# Tuning a minibinder against a phage tail assembly chaperone

A helical surface that mixes hydrophobic and charged side chains poses a chemical problem: a binder must cover the greasy groups without stranding charges away from water. The target here, a phage tail assembly chaperone from Endozoicomonadaceae (possibly one domain of it), presents such a surface.

Target sequence: MIPEDFYTKPACNTPQRLPLFTPDGKDSGEWIEVYGIDSDAYDAVRAETQRQLMSVDMSMSLAKEKALSADNSPEAFDRSIAELSRVSEDRRQIISDRELETKAALVAGWSFEKEFTQDNVKEFLRNAPTIALELDRFVSNRMNFIKKK

Starting binder, 63 residues: MREEFFRLFEEVQRLSGGPKYVEELFAKFLTSKDPDEQEDLIFIMRLLLRRAEREERERRRRR

Backbone model:
Amino acid sequence: MIPEDFYTKPACNTPQRLPLFTPDGKDSGEWIEVYGIDSDAYDAVRAETQRQLMSVDMSMSLAKEKALSADNSPEAFDRSIAELSRVSEDRRQIISDRELETKAALVAGWSFEKEFTQDNVKEFLRNAPTIALELDRFVSNRMNFIKKK
Amino acid sequence: MREEFFRLFEEVQRLSGGPKYVEELFAKFLTSKDPDEQEDLIFIMRLLLRRAEREERERRRRR
Repeated sequence: MIPEDFYTKPACNTPQRLPLFTPDGKDSGEWIEVYGIDSDAYDAVRAETQRQLMSVDMSMSLAKEKALSADNSPEAFDRSIAELSRVSEDRRQIISDRELETKAALVAGWSFEKEFTQDNVKEFLRNAPTIALELDRFVSNRMNFIKKK
Repeated sequence: MREEFFRLFEEVQRLSGGPKYVEELFAKFLTSKDPDEQEDLIFIMRLLLRRAEREERERRRRR
């Protein structure tokens, strides 16, 4: 065997069709093309997600430090609590948005007549959570990208 | 972490008289599946308890 026999990244960079089923379980004839988890597309979106999470985690740490030191006035204390609550909610929204962005980044194309754009893919996955879960399972299984003849 | 949050919540409600926003934080904790969110909610509840205890001490000094 040679080292290249162990490579999964080239295979994951080649999109594979994930057939889609309607909510009642019928084969729709529609599909999305998806990259695998070892793809460059995944590496890029994971790096951006990590950058955004580090930024919001820093904001949360600063808000906590400010709240712990705000003991000179009731108004400063109340503002600190409101800021913590806002940053905590923003953090949850960023995590949710990044999860969706990550899935959409793995979609390379689709069969739908609707224009293929990242915004349209995100809207589709937001409204089809079962398909979003199927996407996750499909891209994580490297055997779906490794072709046998 | 669950037990700590409930203990904090009960004491905050006892000292503060049960404001609606504290009940909203409790609901967020019960529905949360994210440990980091749960820790943030515990931290906020600790700050609310600290304020409620301060306000109780001030009430006692005036009596």

All structures and binding effects are computed, not measured. Each mutant is built on the baseline, the best binder so far.

## Glutamine in place of Tyr21

Tyr21 lies in binder helix 2, with unknown contacts because the starting design cannot be placed reliably on the target. The change to glutamine seems to help predicted binding greatly, and this mutant becomes the baseline. Gln21 only grazes target Ile81, which does not explain so large a gain.

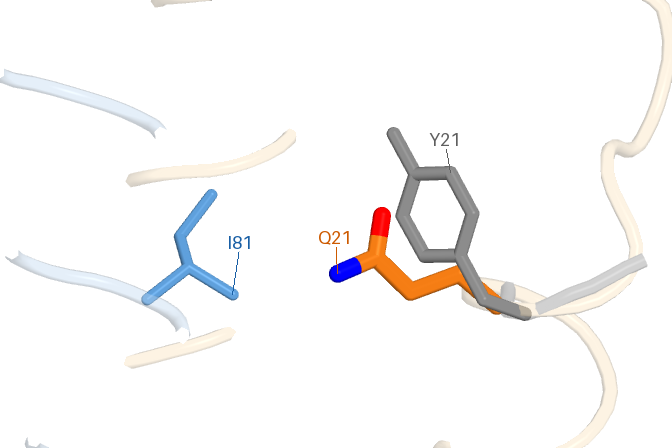
Glutamine (orange) in place of binder Tyr21 (gray), with target Ile81 (blue). Here and below, any dashes link polar atoms that lie close in one sampled model; the description keeps to bonds found in a majority of the models.

## Glutamine in place of Phe43

Phe43, in binder helix 3, rests against target Lys64, Ala67, Leu68 and Leu84. If glutamine is substituted, binding is predicted to be far poorer, so Phe43 stays. The mutant has no dependable docked arrangement, probably because a polar amide cannot replace a ring among largely nonpolar neighbors.

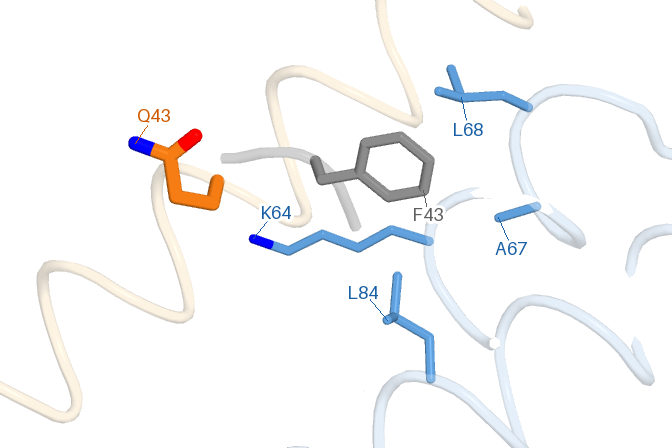
Glutamine in place of Phe43, with target Lys64, Ala67, Leu68 and Leu84.

## Phenylalanine in place of Leu47, tyrosine in place of Arg54

In binder helix 3, Leu47 touches target Ile81, while Arg54 meets target Pro74 and hydrogen-bonds to the Asn72 backbone. With both mutations, the modelled binder may well bind more avidly, and it becomes the baseline. Phe47 reaches target Ala67, Phe77, Ser80 and Ile81; Tyr54 keeps the hydrogen bond and lies against Asn72 and Phe77. Broader packing may help, though neither ring can be credited alone.

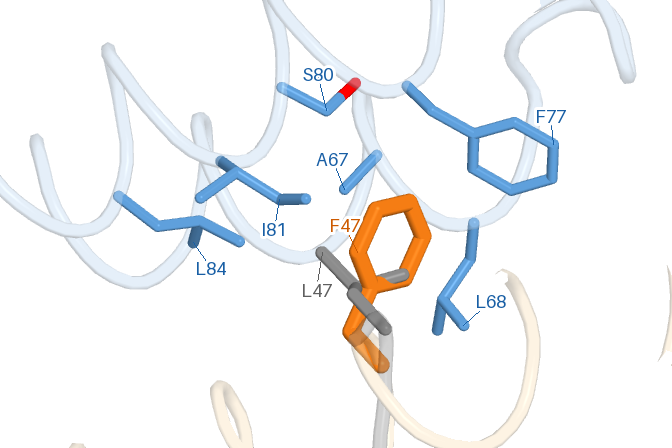
Phenylalanine in place of Leu47, with target Ala67, Phe77, Ser80 and Ile81.

## Leucine in place of Phe47, valine in place of Leu48

Binder Phe47 covers the patch just described, and neighboring Leu48 touches target Ile81. For this pair of mutations, predicted binding goes up, and both carry forward. Leu47 and Val48 each contact Ile81. Binder Arg51 shifts its packing from target Ile81 to Asp78, and Tyr54 gains target Pro74 but loses its hydrogen bond. Smaller side chains may let the helix settle differently.

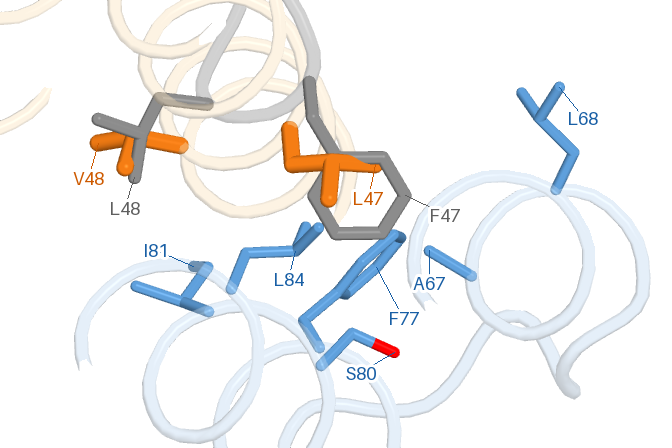
Leucine in place of Phe47 and valine in place of Leu48, with target Phe77 and Ile81.

## Methionine in place of Ile44, alanine in place of Tyr54

In binder helix 3, Ile44 contacts target Leu84, and Tyr54 contacts target Pro74 and Phe77. Mutant against baseline is a predicted tie, so the baseline stands. Met44 adds target Ile81, Ala54 merely brushes target Asn72, and binder Lys28 loses its salt bridge. Gains and losses may cancel.

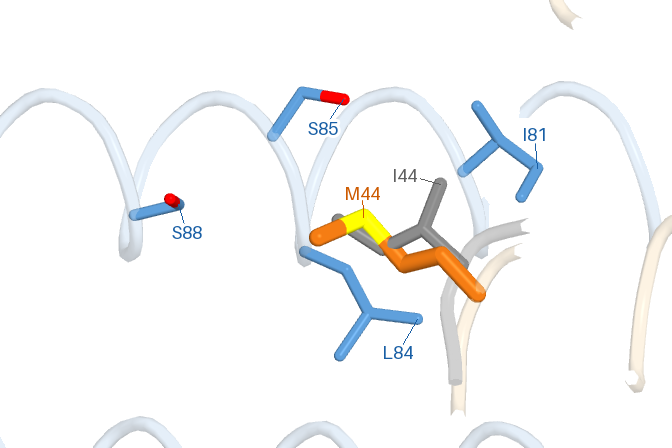
Methionine in place of Ile44, with target Ile81 and Leu84.

## Aspartate in place of Lys28, glutamine in place of Arg50

Binder Lys28, in helix 2, makes a salt bridge with target Glu89 and a backbone hydrogen bond to Arg92. Binder Arg50, in helix 3, hydrogen-bonds to target Asn72 and touches Phe77. Versus the baseline, this mutant is predicted to bind far worse and is dropped. Asp28 pairs with target Arg92, Gln50 makes no lasting contact, and binder Arg51 loses target Asp78. Placing an acid near Glu89 may contribute.

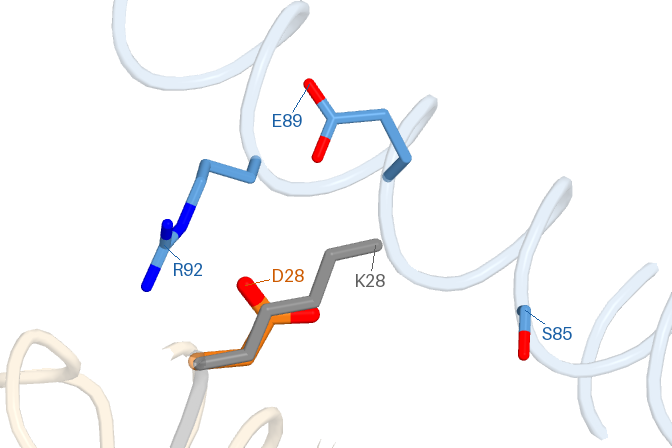
Aspartate in place of Lys28, with target Glu89 and Arg92.

## Tryptophan in place of Lys28, valine in place of Ile44

Binder Lys28 engages target Glu89 and Arg92, while Ile44 meets target Leu84. The double change seems to hurt predicted binding severely and is discarded. Trp28 lies against target Ser85, Ser88 and Glu89, and Val44 still reaches Leu84. A bulky ring may suit this polar patch poorly, although valine could share the blame.

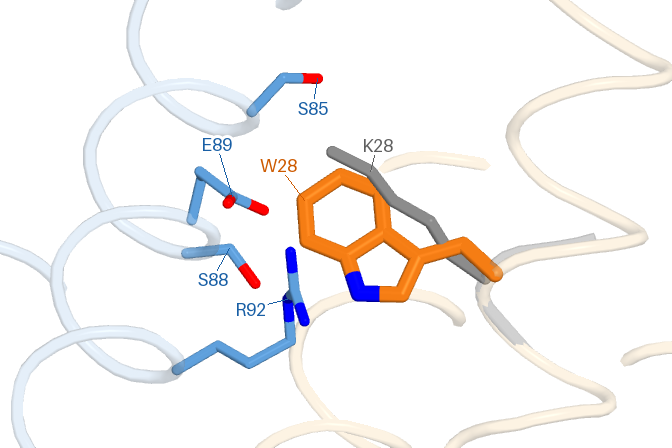
Tryptophan in place of Lys28, with target Ser85, Ser88, Glu89 and Arg92.

## Serine in place of Met1

Met1, in the binder's amino-terminal loop, has no persistent target contact. If serine is introduced, binding is expected to be comparable, and Met1 remains. Serine finds no partner either, which probably explains the indifference.

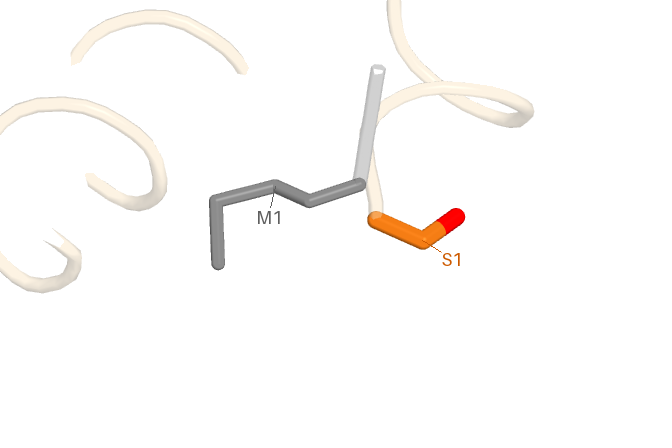
Serine in place of Met1, with no target residue near enough to draw.

## Isoleucine in place of Leu47, tryptophan in place of Arg50

Binder Leu47 touches target Ile81, and Arg50 engages target Asn72 and Phe77. With these mutations, the modelled binder may well bind far less avidly, and neither is kept. It can no longer be positioned reliably. Isoleucine's branching near the backbone or tryptophan's bulk might disrupt the fit.

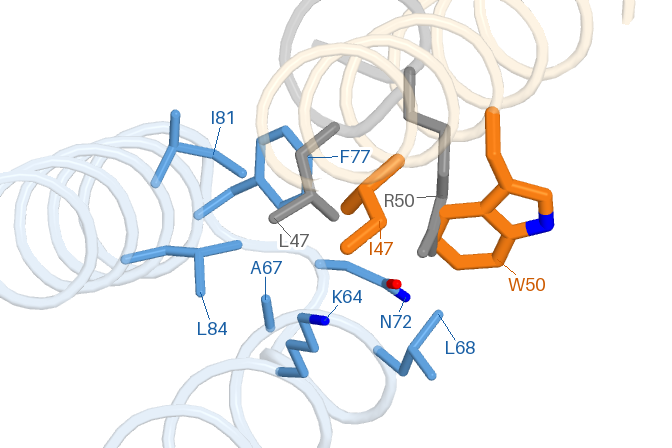
Isoleucine in place of Leu47 and tryptophan in place of Arg50, with target Asn72, Phe77 and Ile81.

## Threonine in place of Glu37, valine in place of Phe43

In binder helix 3, Glu37 forms a salt bridge with target Arg92, and Phe43 covers the patch around target Leu68. Here predicted binding goes down sharply, so the baseline holds. Thr37 hardly reaches Arg92, Val43 retains only target Lys64, and binder Lys28 and Asp34 lose their salt bridges. Lost hydrophobic cover and lost charge pairing could both matter.

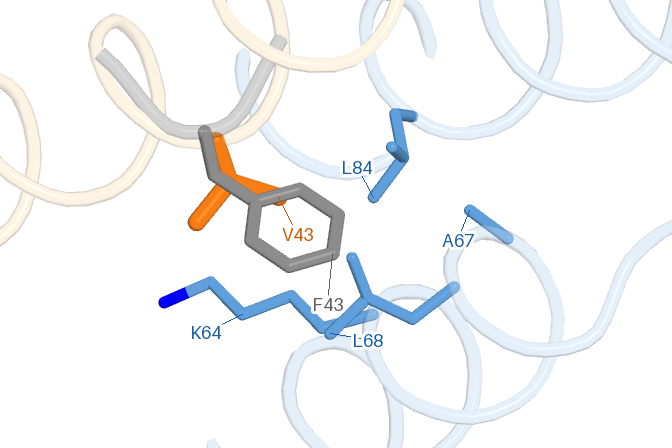
Valine in place of Phe43, with target Lys64, Ala67, Leu68 and Leu84.

## Alanine in place of Leu25, leucine in place of Ser32

Binder Leu25, in helix 2, skims target Ser85; Ser32, in the following loop, skims target Arg92. Between mutant and baseline, the predicted advantage lies heavily with the baseline, which stays. Ala25 has no stable contact, Leu32 still skims Arg92, and binder Lys28 loses its bonds to the target. Such marginal positions explain little directly; perhaps Leu25 supports the binder's own fold.

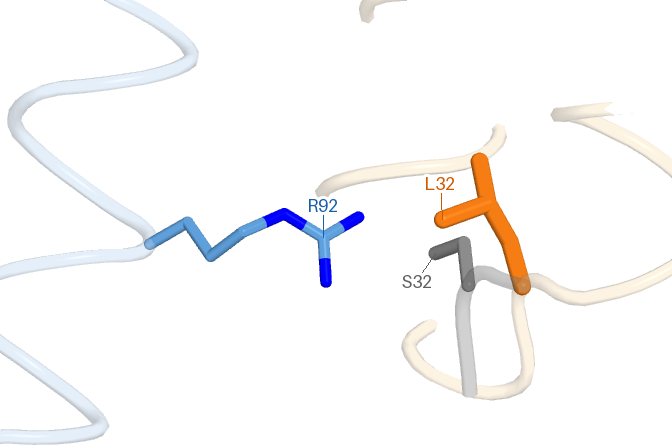
Leucine in place of Ser32, with target Arg92.

## Phenylalanine in place of Leu47, lysine in place of Arg51

Binder Leu47 meets target Ile81; Arg51, a turn along, lies against target Phe77 and pairs with Asp78. Versus the baseline, this mutant is predicted to bind about equally well and is not adopted. Phe47 trades Ile81 for target Ala67, Leu68, Phe77 and Ser80. Lys51 preserves the salt bridge, so similar chemistry may account for the tie.

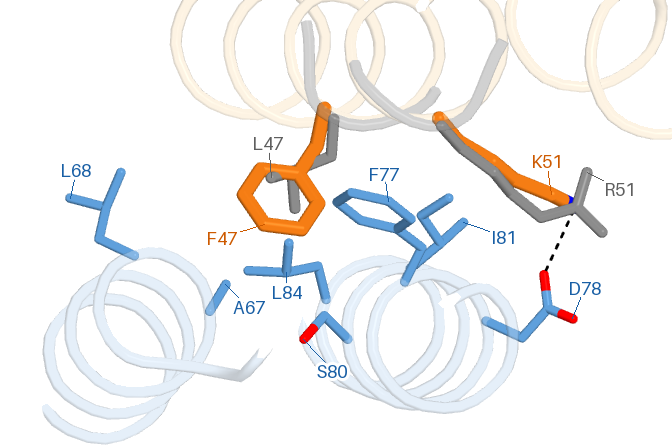
Phenylalanine in place of Leu47 and lysine in place of Arg51, with target Leu68, Phe77 and Asp78.

## Serine in place of Thr31, methionine in place of Ile44

Binder Thr31, in helix 2, grazes target Arg92, and Ile44 contacts target Leu84. The change seems to do little to predicted binding, leaving the baseline unaltered. Ser31 hydrogen-bonds to Arg92 and Met44 adds target Ile81, but binder Lys28 loses its bonds, possibly offsetting these gains.

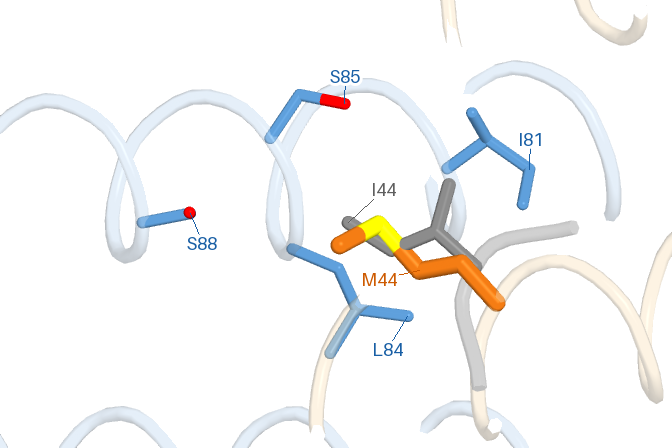
Methionine in place of Ile44, with target Ile81 and Leu84.

## Alanine in place of Ser32, glutamine in place of Arg51

Binder Ser32 brushes target Arg92, while Arg51 engages target Phe77 and Asp78. If both mutations are made, binding is expected to be comparable, and the baseline is retained. Ala32 still brushes Arg92. Gln51 keeps Phe77 and hydrogen-bonds to the target's Asn72 backbone, perhaps compensating for the lost salt bridge.

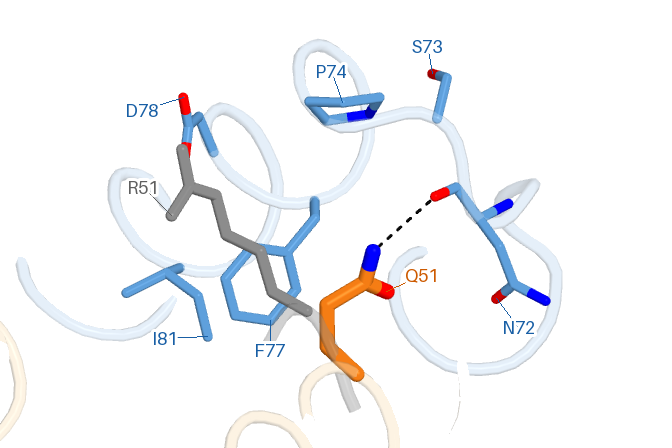
Glutamine in place of Arg51, with target Asn72, Phe77 and Asp78.

## Isoleucine in place of Arg50

Binder Arg50 hydrogen-bonds to target Asn72 and leans on Phe77. With isoleucine, the modelled binder may well bind much as before, so Arg50 stays. Ile50 keeps Phe77, while binder Arg51 gains contact with target Pro74. The hydrogen bond to Asn72 thus appears dispensable.

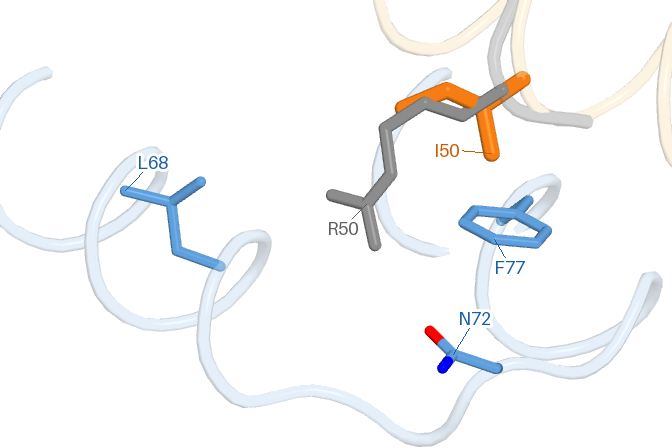
Isoleucine in place of Arg50, with target Leu68, Asn72 and Phe77.

## Alanine in place of Ser32, glutamine in place of Asp36

Binder Ser32 lightly touches target Arg92, and Asp36, in helix 3, forms a salt bridge with target Arg91. For this pair, predicted binding goes up, giving a new baseline. Ala32 remains marginal, Gln36 rests against Arg91, and binder Lys33 now meets target Arg92 and Ile95. Closer loop packing may outweigh both the lost salt bridge and a new like-charge approach of binder Asp40 to target Asp57. Neither mutation is tested alone.

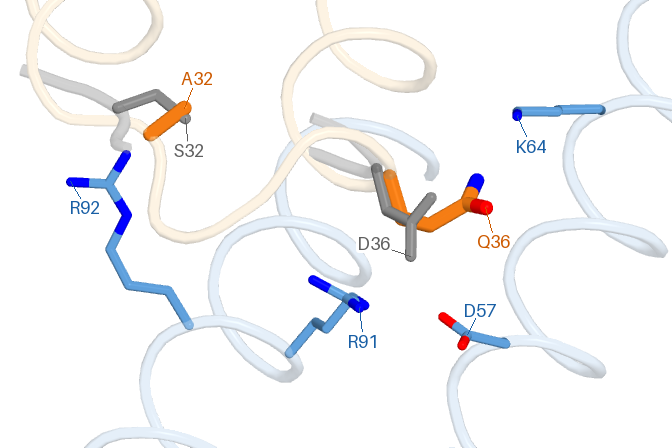
Glutamine in place of Asp36 and alanine in place of Ser32, with target Asp57, Arg91 and Arg92.

## What the target asks of a binder

This last mutant is the best overall, carrying Gln21, Ala32, Gln36, Val48 and Tyr54. It has a confidently modelled interface and is predicted to bind far better than the start.

Final sequence: MREEFFRLFEEVQRLSGGPKQVEELFAKFLTAKDPQEQEDLIFIMRLVLRRAEYEERERRRRR

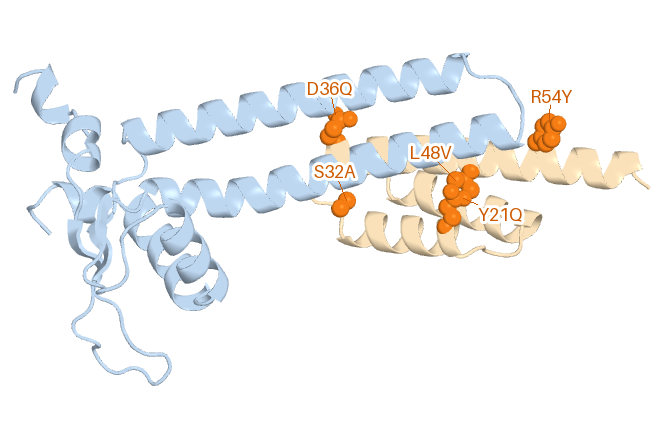
The final complex, with the target pale blue, the binder pale orange and side chains that differ from the start as orange spheres.

The predictions favor a hydrophobic face on binder helix 3: Phe43 against target Lys64, Leu68 and Leu84, with aliphatic residues at 44, 47 and 48 covering target Leu84 and Ile81. Binder positions 50, 51 and 54 extend this face toward target Phe77 and Pro74 and tolerate some variety. At binder position 21, glutamine is strongly favored over tyrosine.

At the charged end, the favored design pairs binder Lys28, Asp34, Glu37 and Asp40 with target Glu89, Arg91, Arg92 and Lys64, respectively, alongside small Ala32 and neutral Gln36 in the binder. Some salt bridges can be lost without a net predicted cost.

Above all, the predictions argue against giving up the ring at binder position 43. They also disfavor aspartate or tryptophan at 28, isoleucine at 47 with tryptophan at 50, and alanine at 25 with leucine at 32, although these warnings rest on double mutants.